# An antibody Fv against a putative Fis-like DNA-binding protein

The starting design was an antibody Fv set against the helices and C-terminal tail of a putative Fis-like DNA-binding protein from bacteria. All structures and effects on binding described here came from computer prediction, not laboratory measurement.

Target: MTQNNLDSLNETKISLRENVAEVMRHYFASLKGEEPCNVYDFFLDEIEEPLLTVVMKYTRNNQSEAARILGVSRGTLRTMLKKFDML

Starting design: VH: QVQLVQSGAEVKKPGASVKVSCKASGYSLSERSIHWVRQAPGQGLEWMGTISGHGGRLNYAQKFQGRVSMTRDTSTSTVYMELSSLRYEDTAVYYCARFTRMLGKDDDDDDDDSRHYWGQGTLVTVSS VL: QSVLTQPASVSGSPGQSITISCTGTSSDIGDYNPISWYQQHPGKAPKLMIYEDSNRPSGVSSRFSGSKSGNTASLTISGLQAEDEADYYCFSFGFFNTVVFGGGTKLTVL

Co-folded model of the target and the binder:
Amino acid sequence: MTQNNLDSLNETKISLRENVAEVMRHYFASLKGEEPCNVYDFFLDEIEEPLLTVVMKYTRNNQSEAARILGVSRGTLRTMLKKFDML
Amino acid sequence: QVQLVQSGAEVKKPGASVKVSCKASGYSLSERSIHWVRQAPGQGLEWMGTISGHGGRLNYAQKFQGRVSMTRDTSTSTVYMELSSLRYEDTAVYYCARFTRMLGKDDDDDDDDSRHYWGQGTLVTVSS
Amino acid sequence: QSVLTQPASVSGSPGQSITISCTGTSSDIGDYNPISWYQQHPGKAPKLMIYEDSNRPSGVSSRFSGSKSGNTASLTISGLQAEDEADYYCFSFGFFNTVVFGGGTKLTVL
Repeated sequence: MTQNNLDSLNETKISLRENVAEVMRHYFASLKGEEPCNVYDFFLDEIEEPLLTVVMKYTRNNQSEAARILGVSRGTLRTMLKKFDML
Repeated sequence: QVQLVQSGAEVKKPGASVKVSCKASGYSLSERSIHWVRQAPGQGLEWMGTISGHGGRLNYAQKFQGRVSMTRDTSTSTVYMELSSLRYEDTAVYYCARFTRMLGKDDDDDDDDSRHYWGQGTLVTVSS
Repeated sequence: QSVLTQPASVSGSPGQSITISCTGTSSDIGDYNPISWYQQHPGKAPKLMIYEDSNRPSGVSSRFSGSKSGNTASLTISGLQAEDEADYYCFSFGFFNTVVFGGGTKLTVL
């Protein structure tokens, strides 16, 4: 391994997939004997809410454009917005 | 019709805690977030924090982090705000509220102003 | 905490129009954050007058109008009446359903 390889590794960004795994490992390690529950819905909500927030701001609250960018129907988008008190 | 009805006025000493209740009727607590806002005498409105409808998630204003606790009991349709380590400057009227946000509202949306509500307020006085 | 700036007070005579301003950063007001306006009479809870920058809820007089340009939102009250004397707050949602109030403006009808 050369010094250039080491410098390259120091600049490596952690992928979203790796960050998700790291966050979940930390969550399970922090339970202190409590039983995990509702992990799927909790995690999806942690992802969905900021995603909706950023996309709605990017589109200046244009629901049709936000739905197109997200790859969902406008009806699906509106259900998600209602879930997070955005509509 | 949606109503938010709060517990009565309280007098507390510095260092104590107060727990204010807010009973919601006309809808399920799981449908909409409840916010807590206070107003000291002669002062403006100050947001303290939110408990979400979906998932009961908490978000506290930084000023109150560590001193405020918000909980809910969906079976009694009641939300609670507890403020600990009370100081003289915590004397205020405390409101629970349901705020309306309608991002990208159009003709398909209900524009009824009944989608936002305030409780009647709870005076908390902190004195020796 | 508040990043929405309002004048401390404004005044006008009956029948006149007045405008209350609310200024913030682009992240607080701009096209991304719709502004609401609350009216509060002494001893009462606030009442929503304008939502989503310019929409009036049912039952709010057409004398109240809202607008937004750049980083400034405005509440305009035409045909001032004695009962308009109150405190007025601009309001927006922050990130993750957090809330920001303006400092409030006391309107006096002379």

Binder residues are marked HC (heavy chain) or LC (light chain) and numbered sequentially along each chain; unmarked residues are the target's.

HC Arg32 and HC Ser33 held Asp85, while HC His54 and HC Arg57 met Asp45 and Glu46. CDR-H3 ran along Met86 and Leu87, and its aspartates paired with Arg74 and Arg78. Light-chain aromatics covered a helical face from Glu49 to Lys57, and the adjoining Arg60.

## HC p.Gly55Asn

With HC p.Gly55Asn, the complex was predicted to form about as readily as before. Glycine had no steady contact, and the new amide hydrogen-bonded to Asp45, perhaps merely replacing water. The starting design remained the running best.

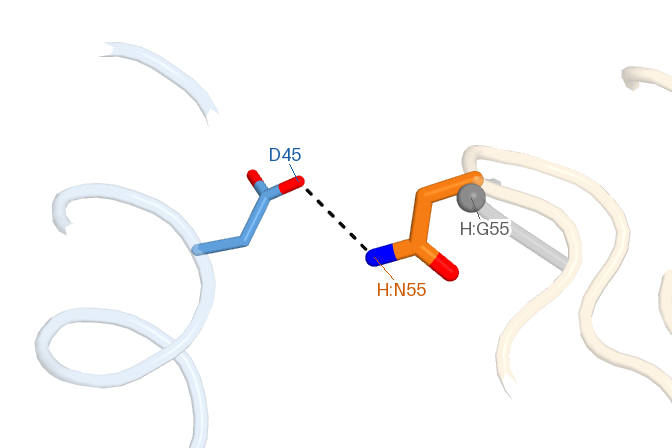
HC p.Gly55Asn beside Asp45, with the old side chain gray, the new one orange and target residues blue. Each close-up shows one of several predicted models, with close polar atoms joined by dashes; the text counts only contacts that most of the models share.

## HC p.Arg101Ala, HC p.Asp106Leu and LC p.Phe96Tyr

With these changes, predicted binding came out weaker than for the running best. HC Ala101 still touched Met86 but lost the arginine's hydrogen bonds to Asp85 and Leu87. Leucine could not keep the salt bridge to Arg74, although HC Asp107 took it over. LC Tyr96 packed as phenylalanine had.

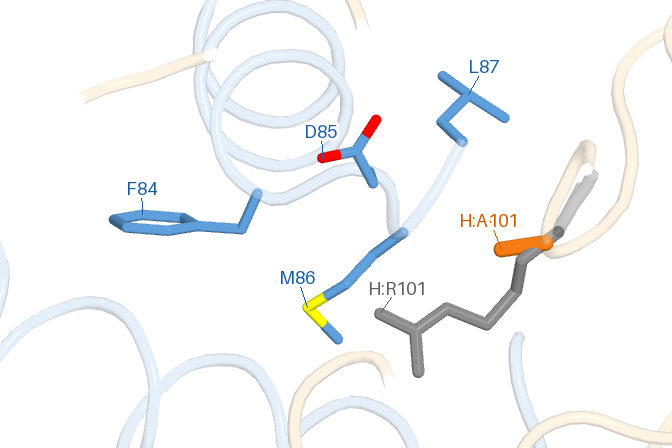
HC p.Arg101Ala with target residues Phe84 to Leu87.

## HC p.Gly104Tyr

Introducing HC p.Gly104Tyr sharply lowered predicted affinity, and no reliable pose emerged. The glycine backbone had hydrogen-bonded to Gln63, a close approach that probably left no room for a ring.

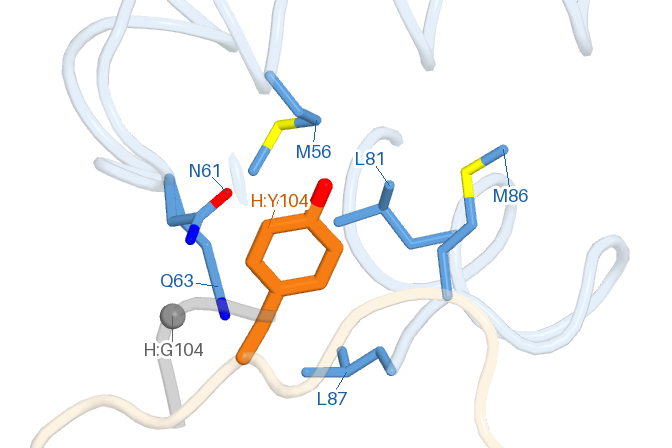
HC p.Gly104Tyr near Asn61, Gln63 and Met86.

## LC p.Tyr32Phe and LC p.Phe96Tyr

This mutant moved a hydroxyl between two aromatic positions, and modelled binding was greatly diminished. The original rings had rested on Lys57 and Arg60, and on Glu49 and Pro50, respectively. The mutant could not be placed with confidence.

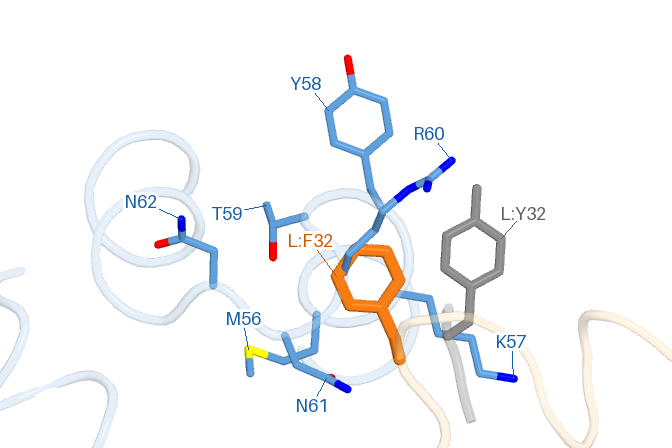
LC p.Tyr32Phe laid onto the earlier pose, near Lys57 and Arg60.

## HC p.Ser33Ile and HC p.Arg57Gln

This pair was predicted to make a much poorer binder than the running best, with no dependable pose. Isoleucine lacked the hydroxyl that had bonded to Asp85, and glutamine lacked the charge that had paired with Glu46. Either could have been responsible.

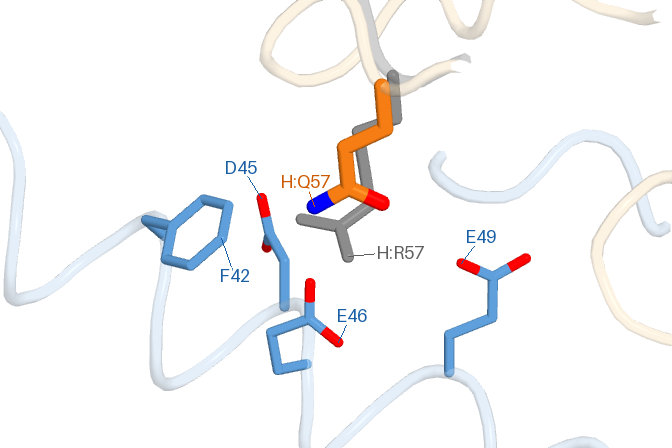
HC p.Arg57Gln laid onto the earlier pose, near Asp45, Glu46 and Glu49.

## HC p.Gly53Pro, HC p.Arg57Leu and HC p.Arg101Lys

The computed outcome was a large loss of binding, with the pose unresolved. Proline would constrain a backbone that had grazed Asp85, leucine could not pair with Glu46, and lysine offered fewer hydrogen-bond donors to the tail. Their effects could not be separated.

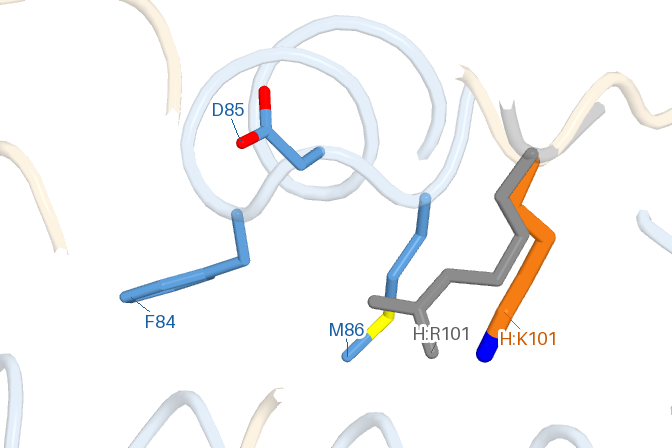
HC p.Arg101Lys laid onto the earlier pose, beside Phe84, Asp85 and Met86.

## LC p.Tyr32Phe

With this change alone, the complex was expected to form far less readily, and its geometry was uncertain. Removing this hydroxyl could therefore account for the earlier double mutant's loss. The tyrosine's packing against Lys57 and Arg60 did not explain such sensitivity.

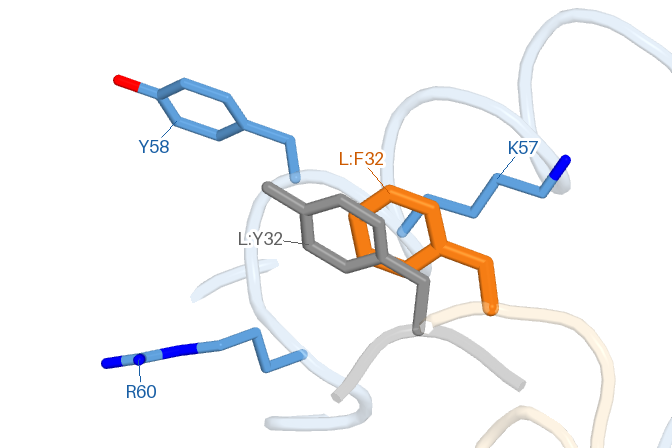
LC p.Tyr32Phe beside Lys57, Tyr58 and Arg60.

## HC p.Met102Tyr and HC p.Leu103Ser

Predicted binding came out far weaker than for the running best, without a trustworthy pose. Methionine had lain against Leu87, and leucine against Asn61 and Met86. A rigid ring and a small polar group plausibly fitted this largely nonpolar patch poorly.

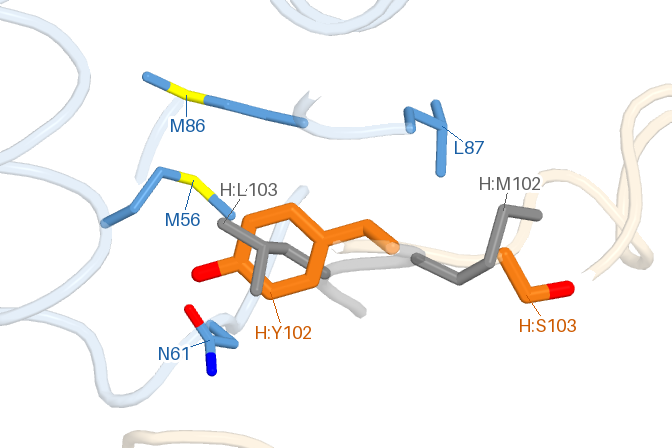
HC p.Leu103Ser and HC p.Met102Tyr laid onto the earlier pose, near Asn61, Met86 and Leu87.

## HC p.Arg101Gln, LC p.Asp31Glu and LC p.Thr98Ala

Introducing these changes raised predicted affinity, and all three were carried forward. HC Gln101 kept only the backbone bond to Leu87, LC Glu31 merely brushed its former salt-bridge partner Arg60, and LC position 98 remained out of steady contact. LC Asn33 gained a hydrogen bond to Lys57, but the contacts did not readily explain the improvement.

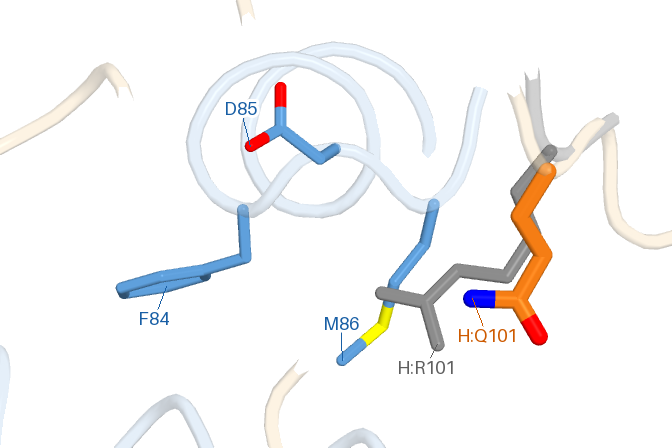
HC p.Arg101Gln beside Phe84, Asp85 and Met86.

## HC p.Arg32Asn, HC p.Ser33Gly and LC p.Tyr32Leu

When these were examined together, modelled binding was diminished and the pose shifted. HC Asn32 lost the arginine's bond to the Leu87 backbone, and HC Gly33 held Asp85 through its backbone only. LC Leu32 still packed against Arg60 but lost the backbone bond to Asn61.

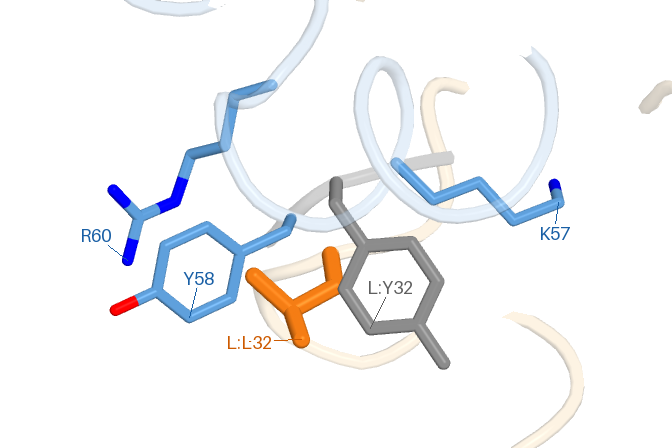
LC p.Tyr32Leu near Lys57 and Arg60, with the old binder laid onto the new pose.

## HC p.Arg32Tyr, HC p.Gly53Asn and HC p.Arg57Asn

This mutant was predicted to be a far poorer binder than the running best and found no convincing pose. It removed arginines that had engaged Leu87, Asp45 and Glu46, and added bulk near Asp85. Losing positive charge beside these acids may have contributed.

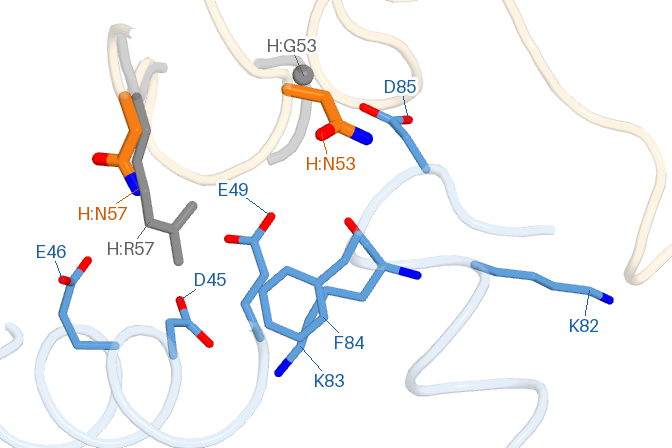
HC p.Arg57Asn and HC p.Gly53Asn laid onto the earlier pose, near Asp45, Glu46 and Asp85.

## HC p.Arg57Lys, HC p.Gln101Ala and LC p.Asn33Phe

The predicted outcome was no real change in binding, and the running best stood. HC Lys57 paired with Glu46 and Glu49 instead of Asp45 and Glu46, suggesting that either cation could serve. HC Ala101 lost the Leu87 bond. LC Phe33 let go of Lys57, which paired with LC Asp28 instead.

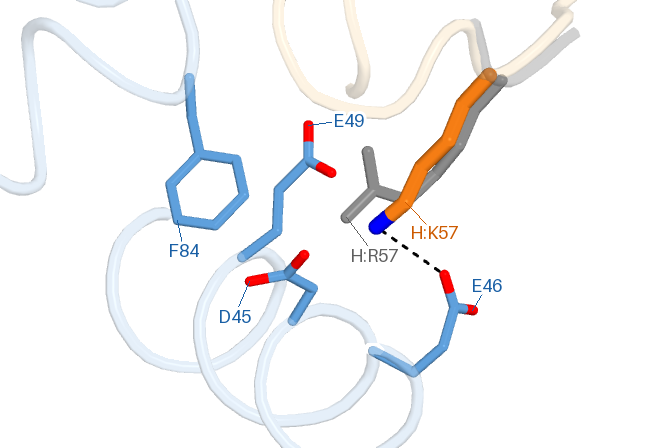
HC p.Arg57Lys near Asp45, Glu46 and Glu49.

## HC p.Gln101Asn

With HC p.Gln101Asn, the complex was predicted to form much less readily. The shorter amide kept the backbone bond to Leu87 and added packing on Met86, while LC Asn33 released Lys57. The contacts left the drop unexplained, particularly as alanine had just been tolerated in combination.

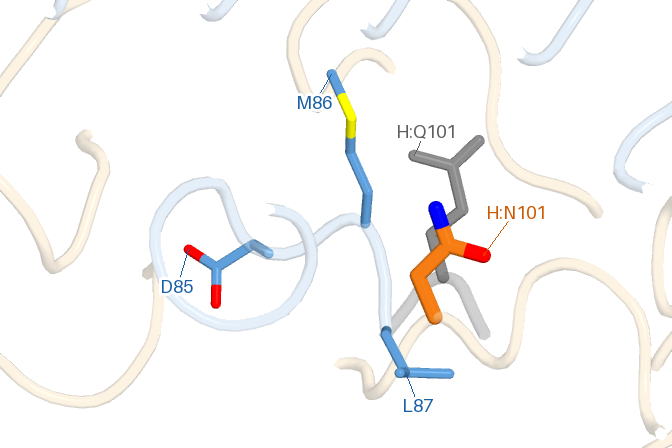
HC p.Gln101Asn beside Asp85, Met86 and Leu87.

## HC p.Ser52Arg and HC p.Gly55Asn

With this pair, computed binding came out stronger, giving a new running best. Neither original residue had made steady contact. HC Arg52 now bridged Glu49 and Asp85, packed against Phe84 and bonded to its backbone, while HC Asn55 bonded to Asp45. The asparagine had been neutral earlier, so the arginine probably mattered more, though it was never tried alone.

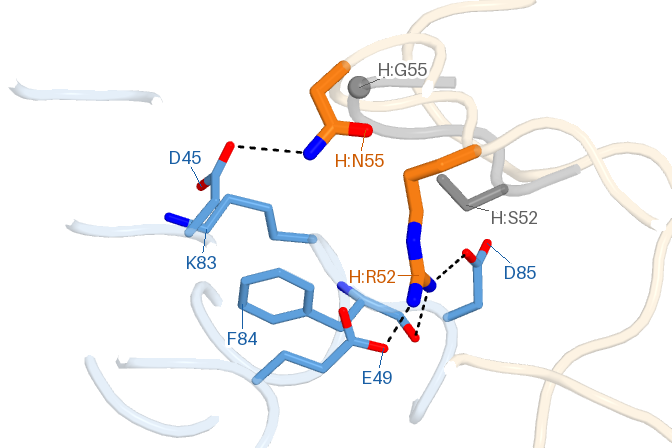
HC p.Ser52Arg and HC p.Gly55Asn among Asp45, Glu49, Phe84 and Asp85.

## HC p.Ser33Thr and HC p.Leu103Val

Introducing these changes greatly lowered predicted affinity. Yet threonine preserved the bonds to Asp85, and valine still met Met56, Asn61 and Met86. HC Arg32 lost its bond to Lys82. Branching next to the backbone may have strained the fit, but the contacts gave no clear cause.

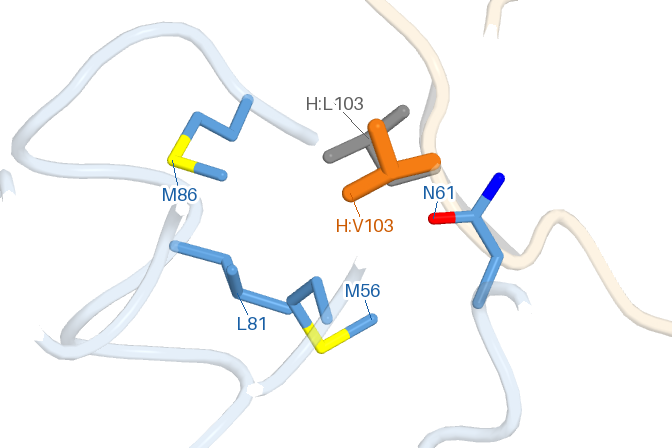
HC p.Leu103Val among Met56, Asn61, Leu81 and Met86.

## HC p.Phe99Ile

When HC p.Phe99Ile was examined, modelled binding was enhanced, and the change was kept. Both residues only skimmed Asp85, but HC Lys105 newly packed against Leu87. The benefit was presumably indirect, through the seating of CDR-H3.

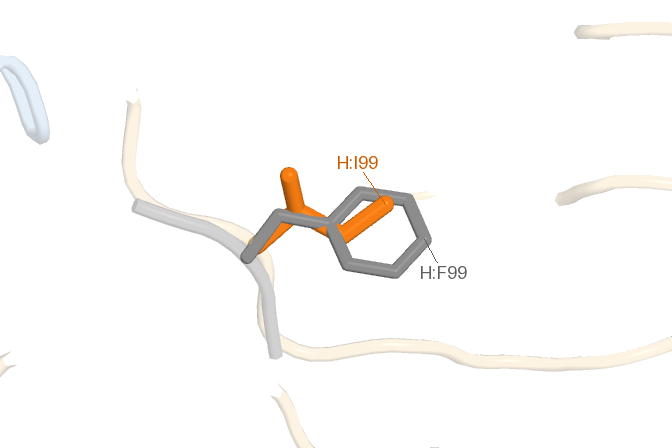
HC p.Phe99Ile, with no target residue close enough to be drawn.

## HC p.Glu31Asp, HC p.Arg52Phe and HC p.Thr100Val

This mutant was expected to be a much poorer binder than the running best. HC Phe52 gave up both salt bridges and the hold on Phe84, the likeliest cost. HC Asp31 stayed peripheral, and HC Val100 gained packing on Leu87 while HC Lys105 lost it.

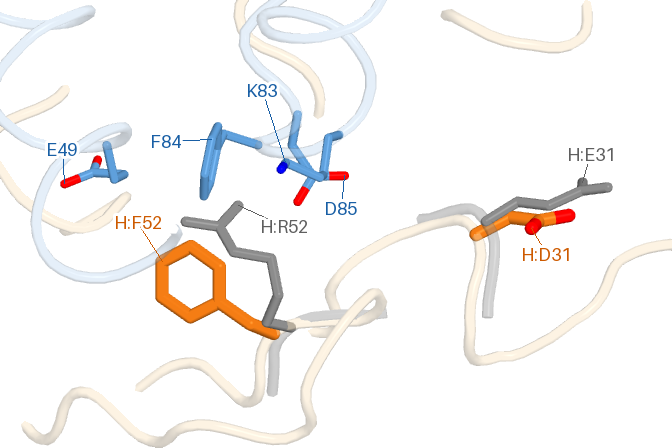
HC p.Arg52Phe and HC p.Glu31Asp near Glu49, Phe84 and Asp85.

## HC p.Ser33Lys

The predicted outcome was a large loss of binding. Lysine reached the Phe84 backbone but lost serine's side-chain bond to Asp85. HC Arg52 surrendered its bonds to both residues, suggesting that the two long cations competed for one site.

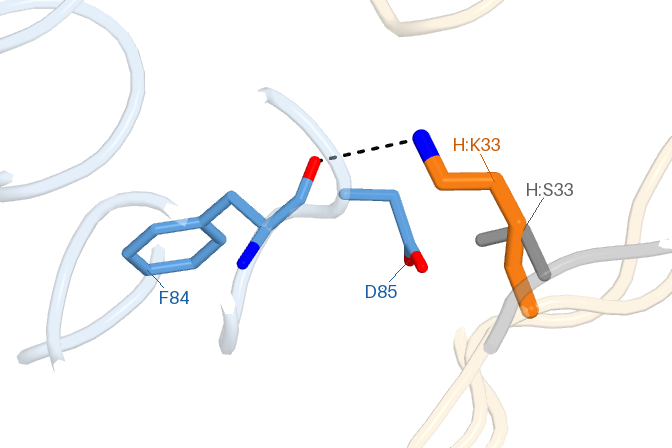
HC p.Ser33Lys beside Phe84 and Asp85.

## What the predictions favored

The overall best carried HC p.Ser52Arg, p.Gly55Asn, p.Phe99Ile and p.Arg101Gln, with LC p.Asp31Glu and p.Thr98Ala. It was predicted to bind far better than the starting design, through a confidently modelled interface.

Final design: VH: QVQLVQSGAEVKKPGASVKVSCKASGYSLSERSIHWVRQAPGQGLEWMGTIRGHNGRLNYAQKFQGRVSMTRDTSTSTVYMELSSLRYEDTAVYYCARITQMLGKDDDDDDDDSRHYWGQGTLVTVSS VL: QSVLTQPASVSGSPGQSITISCTGTSSDIGEYNPISWYQQHPGKAPKLMIYEDSNRPSGVSSRFSGSKSGNTASLTISGLQAEDEADYYCFSFGFFNAVVFGGGTKLTVL

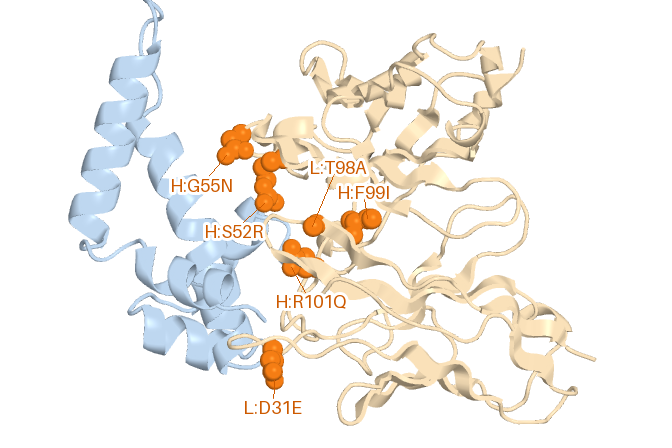
The final complex, with the target pale blue, the binder pale orange and the changed side chains as orange spheres.

The predictions favored cations facing the target's acids: HC Arg52 between Glu49 and Asp85, and arginine or lysine at HC position 57 near Glu46. Beside Asp85 they favored the small hydroxyl of HC Ser33. Along the tail and neighboring loop they favored HC Gln101, nonpolar HC Leu103 and compact HC Gly104, with isoleucine at the loop's base. CDR-H3 aspartates met Arg74, Arg78 and Lys82, while LC Tyr32, LC Phe95 and LC Phe96 covered the helical face.

The single changes to avoid were tyrosine at HC 104, lysine at HC 33, asparagine at HC 101 and phenylalanine at LC 32. Mutants that removed the charge at HC 52 or HC 57, or shortened HC Leu103, also fared badly in prediction, though always alongside other changes.